Q: An arginine juts from a helix of the target, the ribonuclease P protein component of a Rhodospirillaceae bacterium, and meets an aspartate on a nanobody binder.

The target sequence is: MPQTALISVLKKRSEFTAVSAVRKRFVTPGFIMQIAPRDPSLTPPIAYGLTTSKKMVSNLAVDRNRARRRLRALVQEYLPALGAPHTNYVFLARKEILSLPHATLRQDLEKAIQRLKL

The starting nanobody is: QVQLQESGGGLVQAGGSLRLSCAASGRTSNVRAMAWFRQTPGKEREFVAAIILRIDRTLYADSVKGRLTISRGNAKNTVSLQMNVLKPDDTAVYYCAAFDPRGDIIYIYWGQGTQVTVSS

In silico complex, binder last:
């Protein structure tokens, strides 16, 4: 059986800006999730991006890197099963992701992906 | 590089039960989650249930909560779907899936599917 790519990563700043411009978001204590339509001709059908800004997370790069790792792990666990096809996702880390329990972050991510629709 | 073998489908009366099984073989070391999807003719495959293998976290579509249960099987890289209180709307081909992250890209592997038919 051939493997199929399901999810890739957003790379360009313009892609992040385009998602933000749709203004569809779900706010949690540890992160904000934004969604936008993804061109149906694109492969893979789902993509995600992560943002770890100084303003929202920390002036310290070590903190931003840890926030990114925690958010990436959560997203990769849940997006394959729950993510909608033809959708771009952007996740913006918030400072609290550094200290919130993993169980809380998981519950919040499940809720966000299941409830926010285009 | 990952092969999935489903079993356990069949015909059952409404209100009845079935247990589906799926075994993953091949290069399974990077498989992080396994799942069941289902499909009726003319519709896209729909998510049914998943298990995140490292932490045993189960996830369900709203339409099946309380009736269907995904669990690990006895053998390594095996998952089961216990299907209780089946309804005619549960009739579909059920596909096992495995999610395999490779760097930033997440791949999905599919089984061949097993038919579940629920008669009224």

What surrounds that pair?

A: The binder's CDR3 loop pairs D104 with target R72 and runs along target residues Q3 to V9, making backbone hydrogen bonds. Its CDR2 loop and framework residue F47 rest against the target's helices. Numbering is sequential along each chain, not by an antibody scheme. All structures and outcomes here are computed, with no experiment behind them.

Q: How does the I108E mutant bind compared with the start?

A: Far more weakly, by prediction. Binder I108 lies against target T4 and L6 and bonds to the T4 backbone. With glutamate, no reliable pose emerges, perhaps because this design depends on that nonpolar contact.

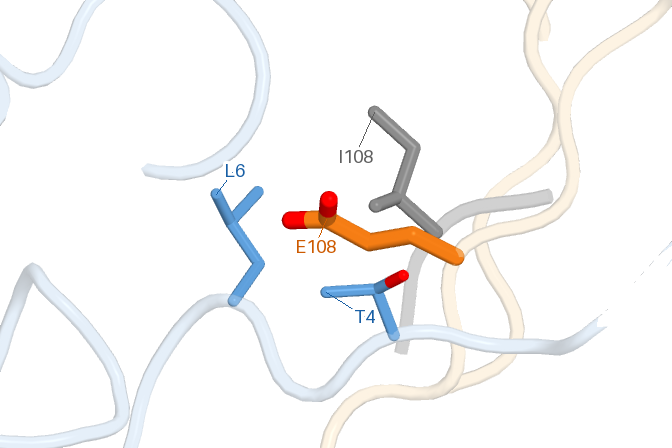
I108E is overlaid on the earlier pose, with the old side chain gray, the new one orange, and target T4 and L6 blue. In every panel, a dashed line is a polar contact in that particular model; some don't hold up in repeat predictions, and the text doesn't count them.

Q: Is L59N+F99Q+G103T an upgrade or a downgrade?

A: A large predicted downgrade. Binder L59 touches target Y78, L82 and E110, binder F99 covers target L6, P80 and A81, and binder G103 makes a backbone hydrogen bond to target R72. The mutant cannot be placed confidently. Polar side chains may suit these largely hydrophobic patches poorly, but no replacement is isolated.

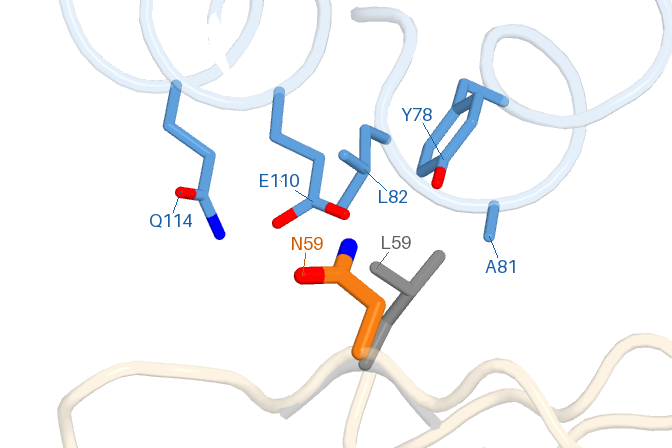
L59N is overlaid on the earlier pose near target Y78, L82 and E110.

Q: Is I106V better, worse or the same?

A: Better in the predictions, making it the best design so far. Valine keeps isoleucine's backbone bonds to target L6 and I7 and its packing against I7, Q76 and P80. The unchanged contacts do not explain the gain.

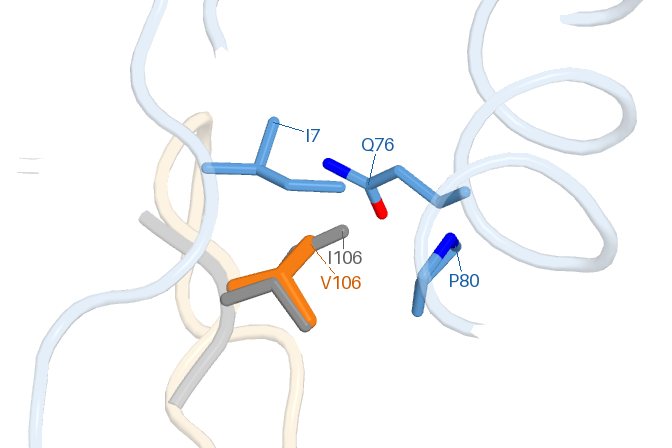
I106V is shown with target I7, Q76 and P80.

Q: How does adding D104N affect the favourability of binding?

A: Predicted favourability drops steeply. Binder D104 touches target V9, makes a backbone hydrogen bond to Y48 and forms a salt bridge with R72. Asparagine, similar in size but neutral, yields no dependable pose, suggesting that the charge matters.

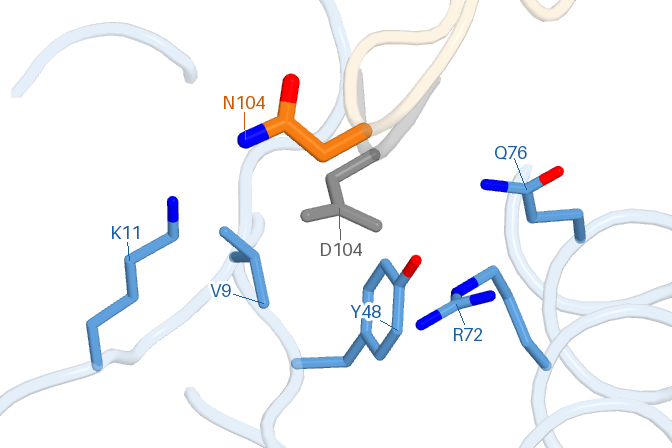
D104N is overlaid on the earlier pose near target V9, Y48 and R72.

Q: What affinity change is expected for D104S?

A: A large predicted decrease, again without a settled pose. Serine can hydrogen-bond, but like asparagine it offers target R72 no opposite charge, which supports the same inference.

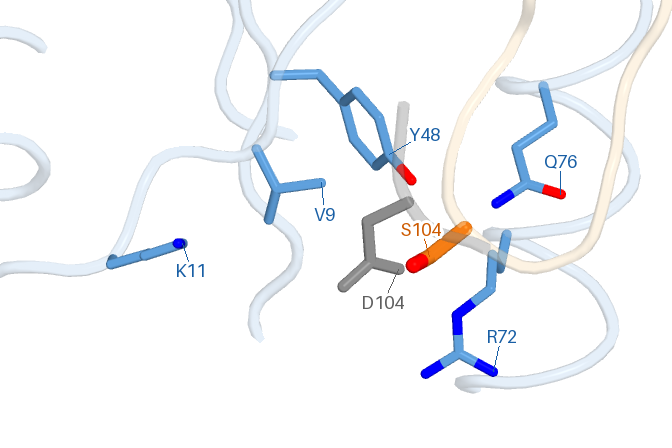
D104S is shown with target V9, Y48 and R72.

Q: Does R32N weaken binding?

A: No, it strengthens predicted binding and joins I106V in the best design so far. In the binder's CDR1, R32 has no stable target contact, whereas asparagine hydrogen-bonds to the backbone of target Q76. Binder Y107 also gains contact with target T4. The short amide plausibly fits this helix better.

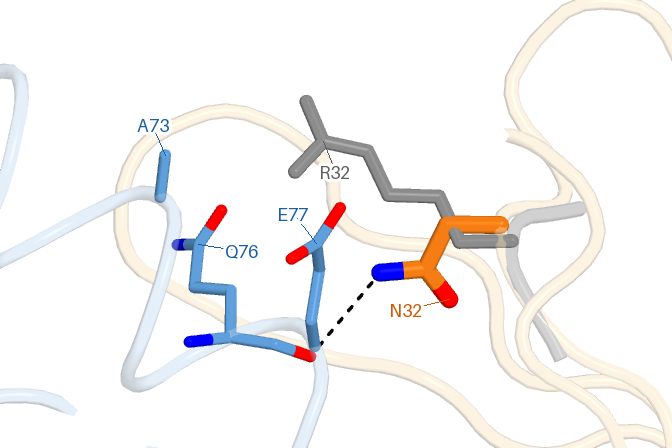
R32N is shown with target A73, Q76 and E77.

Q: How does I108E bind on this background?

A: Much more weakly than the best design so far, as modelled. Isoleucine's contacts with target T4 and L6 give way to a hydrogen bond to the A5 backbone, and the binder sits differently. That bond apparently cannot compensate.

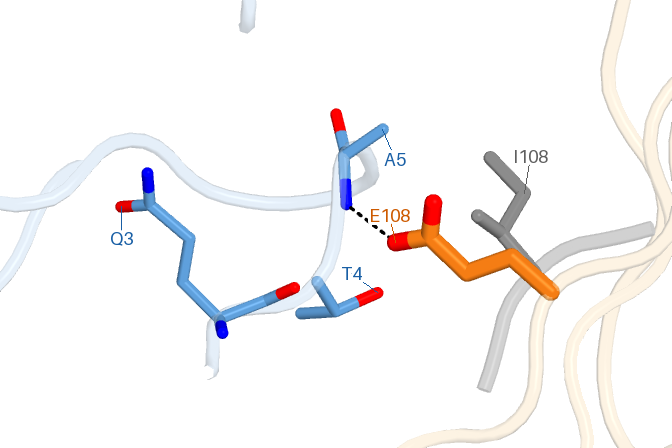
I108E is shown near target Q3, T4 and A5, with the old binder overlaid on the new pose.

Q: Is F99V an upgrade or a downgrade?

A: A severe computed downgrade. The binder's F99 ring spans target L6, P80 and A81, and valine leaves the pose uncertain. Since valine is also hydrophobic, the patch probably needs the ring's reach.

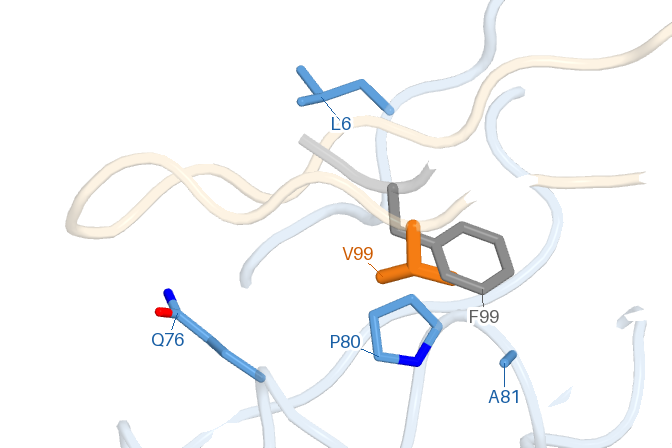
F99V is shown with target L6, P80 and A81.

Q: Is L59Y+V106F+Y109F better, worse or the same?

A: Far worse by prediction, with no trustworthy pose. Rings could crowd binder position 59 against target Y78 and L82, and binder position 106 against target I7 and P80. Binder Y109 also loses the hydroxyl that may supply its bond to target Q3. These effects cannot be separated.

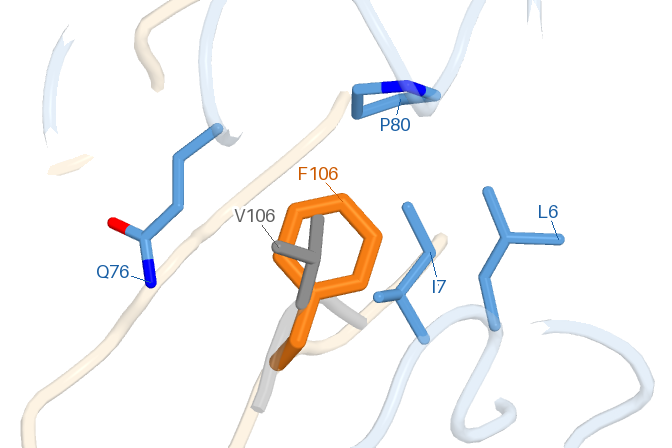
V106F is overlaid on the earlier pose near target L6, I7, Q76 and P80.

Q: What does I55V+R57K+G103R do to the favourability of binding?

A: It is essentially unaffected in the model, so these replacements are not kept. Binder V55 still touches target R106, and binder K57 preserves the salt bridge to target E110, consistent with conservative swaps. Binder position 103 keeps its backbone bond to target Q76 but loses the one to R72, while binder P101 settles against target Q76.

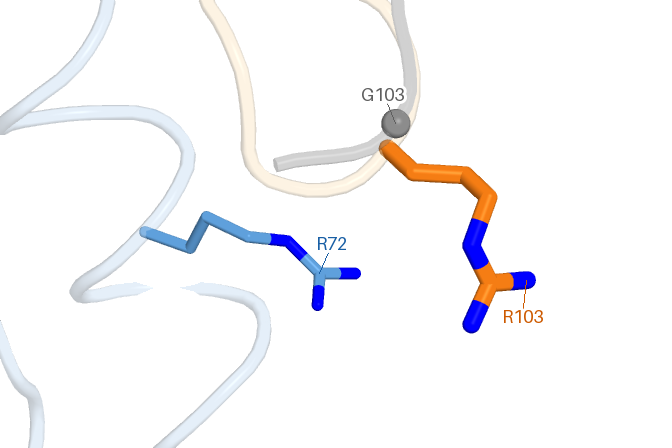
G103R is shown with target R72.

Q: What is the expected affinity change for I108L?

A: A predicted decrease. Leucine keeps the backbone bond to target T4 and the contact with L6, but neither it nor binder Y107 still packs against T4. Side-chain shape seems to matter beyond hydrophobicity.

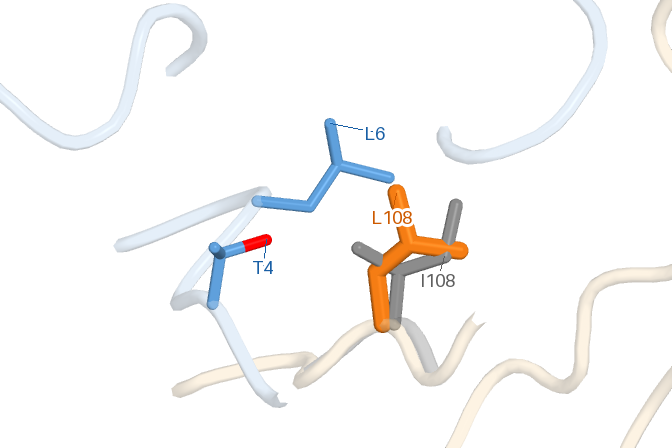
I108L is shown with target T4 and L6.

Q: Does T58R weaken binding?

A: No, predicted binding looks unaffected, and the replacement is left behind. Neither side chain at this CDR2 position consistently reaches the target. Binder L59 loses contact with target E110 at no evident cost.

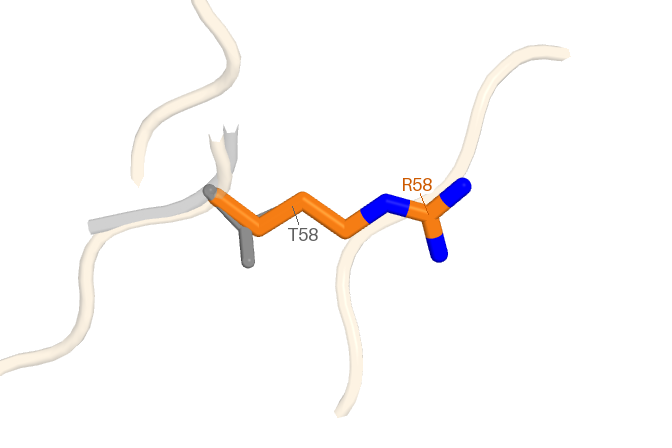
T58R is shown with no target residue close enough to draw.

Q: How does A33S compare with the best design so far?

A: It is predicted to bind about equally, so it is not adopted. Alanine at this CDR1 position has no lasting target contact, and serine only grazes target E77, probably too lightly to matter.

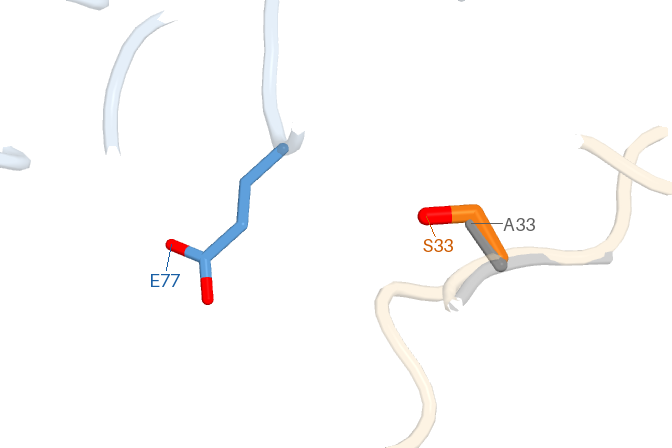
A33S is shown with target E77.

Q: Is N32S+D104S+Y107D an upgrade or a downgrade?

A: A major predicted downgrade, with no reliable placement. It alters binder N32, which bonds to target Q76, binder D104, which pairs with target R72, and binder Y107, which covers target Q3, T4 and A5. D104S is very damaging alone and could suffice.

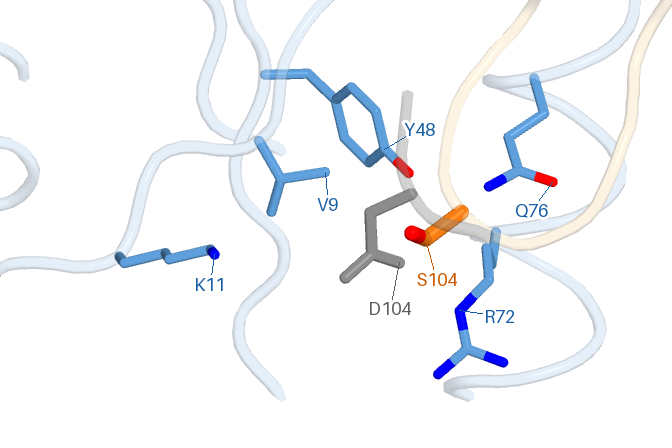
D104S is shown beside target V9, Y48 and R72.

Q: Is I52H+G103T+I108V better, worse or the same?

A: Much worse, as computed, and the pose is unresolved. Histidine may disturb binder I52's packing against target E77 and Y78. Threonine may restrict the glycine backbone that bonds to target R72 and Q76, and valine offers target T4 and L6 less surface. No single cause is established.

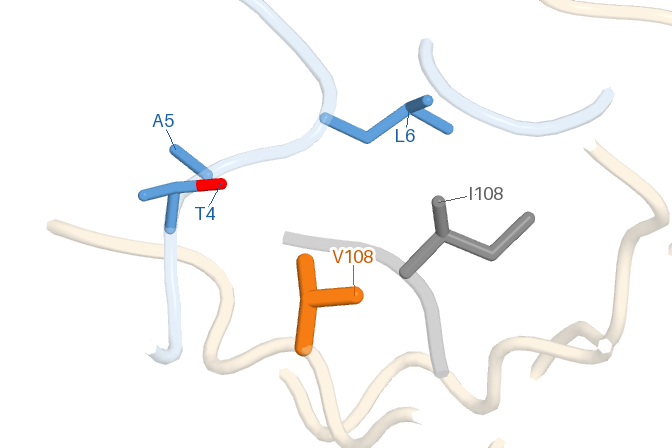
I108V is shown with target T4, A5 and L6.

Q: How does R102Y+I105A+V106I affect the favourability of binding?

A: It falls sharply in the prediction. Binder position 102 still lacks a steady partner, 105 still only brushes the target, and 106 keeps its contacts. Binder D104 even gains a backbone bond to target Q76. Undoing I106V may contribute, but the contacts do not explain the drop.

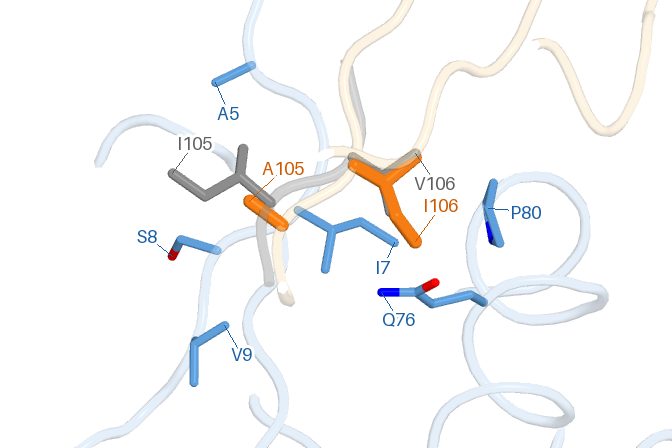
V106I and I105A are shown with target I7, V9, Q76 and P80.

Q: What affinity change is expected for A33S+P101V+I108E?

A: A predicted increase, so all three are carried forward. Binder V101 packs against target Q76, which proline only skims, and binder S33 lightly touches target P80 and A81. Binder E108 now retains isoleucine's contacts with target T4 and L6.

Elsewhere, binder N32 gains a bond to the target's E77 backbone, and binder F47 shifts from target A81 to L82. Binder D104 loses its bond to target Y48, and binder V106 its contact with target Q76. Since A33S alone is neutral and I108E alone is damaging, P101V may let the loop accommodate glutamate, but no mutant isolates it.

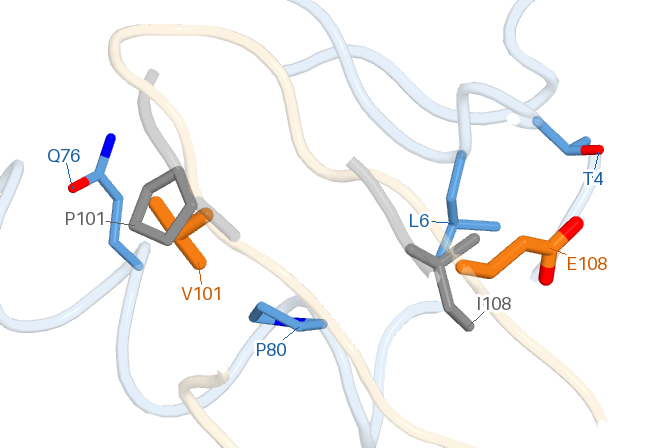
I108E and P101V are shown with target T4, L6, Q76 and P80.

Q: Which design is best overall?

A: R32N+A33S+P101V+I106V+I108E, which has a confidently modelled interface and is predicted to bind far better than the start.

Its sequence is: QVQLQESGGGLVQAGGSLRLSCAASGRTSNVNSMAWFRQTPGKEREFVAAIILRIDRTLYADSVKGRLTISRGNAKNTVSLQMNVLKPDDTAVYYCAAFDVRGDIVYEYWGQGTQVTVSS

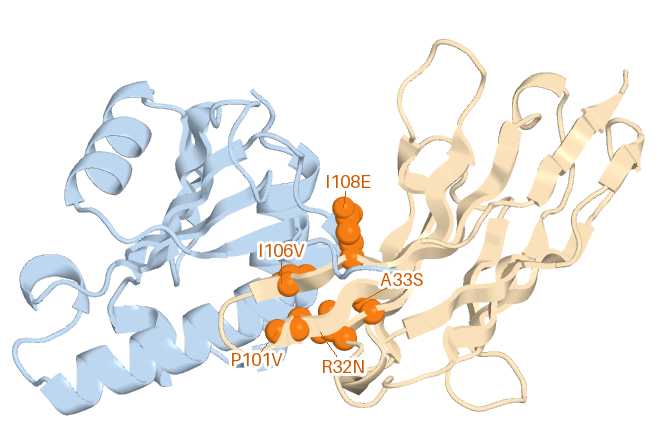
The whole complex shows the target in pale blue and the binder in pale orange, with side chains changed from the start as orange spheres.

Q: What does this target want from a binder?

A: The predictions favor a CDR3 whose backbone pairs with target T4, L6 and I7 through binder positions 108 and 106. On the binder, they favor compact valine at 106, phenylalanine at 99 over the hydrophobic patch, and asparagine at 32 to reach the helix backbone. Aspartate at 104 beats both neutral alternatives, although its salt bridge to target R72 is not among the final design's contacts.

The binder's CDR2 keeps hydrophobic residues at 52, 55 and 59 and a positive charge at 57 facing target E110, while its tyrosines at 107 and 109 cover target Q3. None of these positions is varied alone, so their requirements are less certain.

The predictions argue against shrinking binder F99, neutralizing D104 or putting leucine at 108. Glutamate at 108 is favored only alongside S33 and V101; without that pair, isoleucine is the safer choice.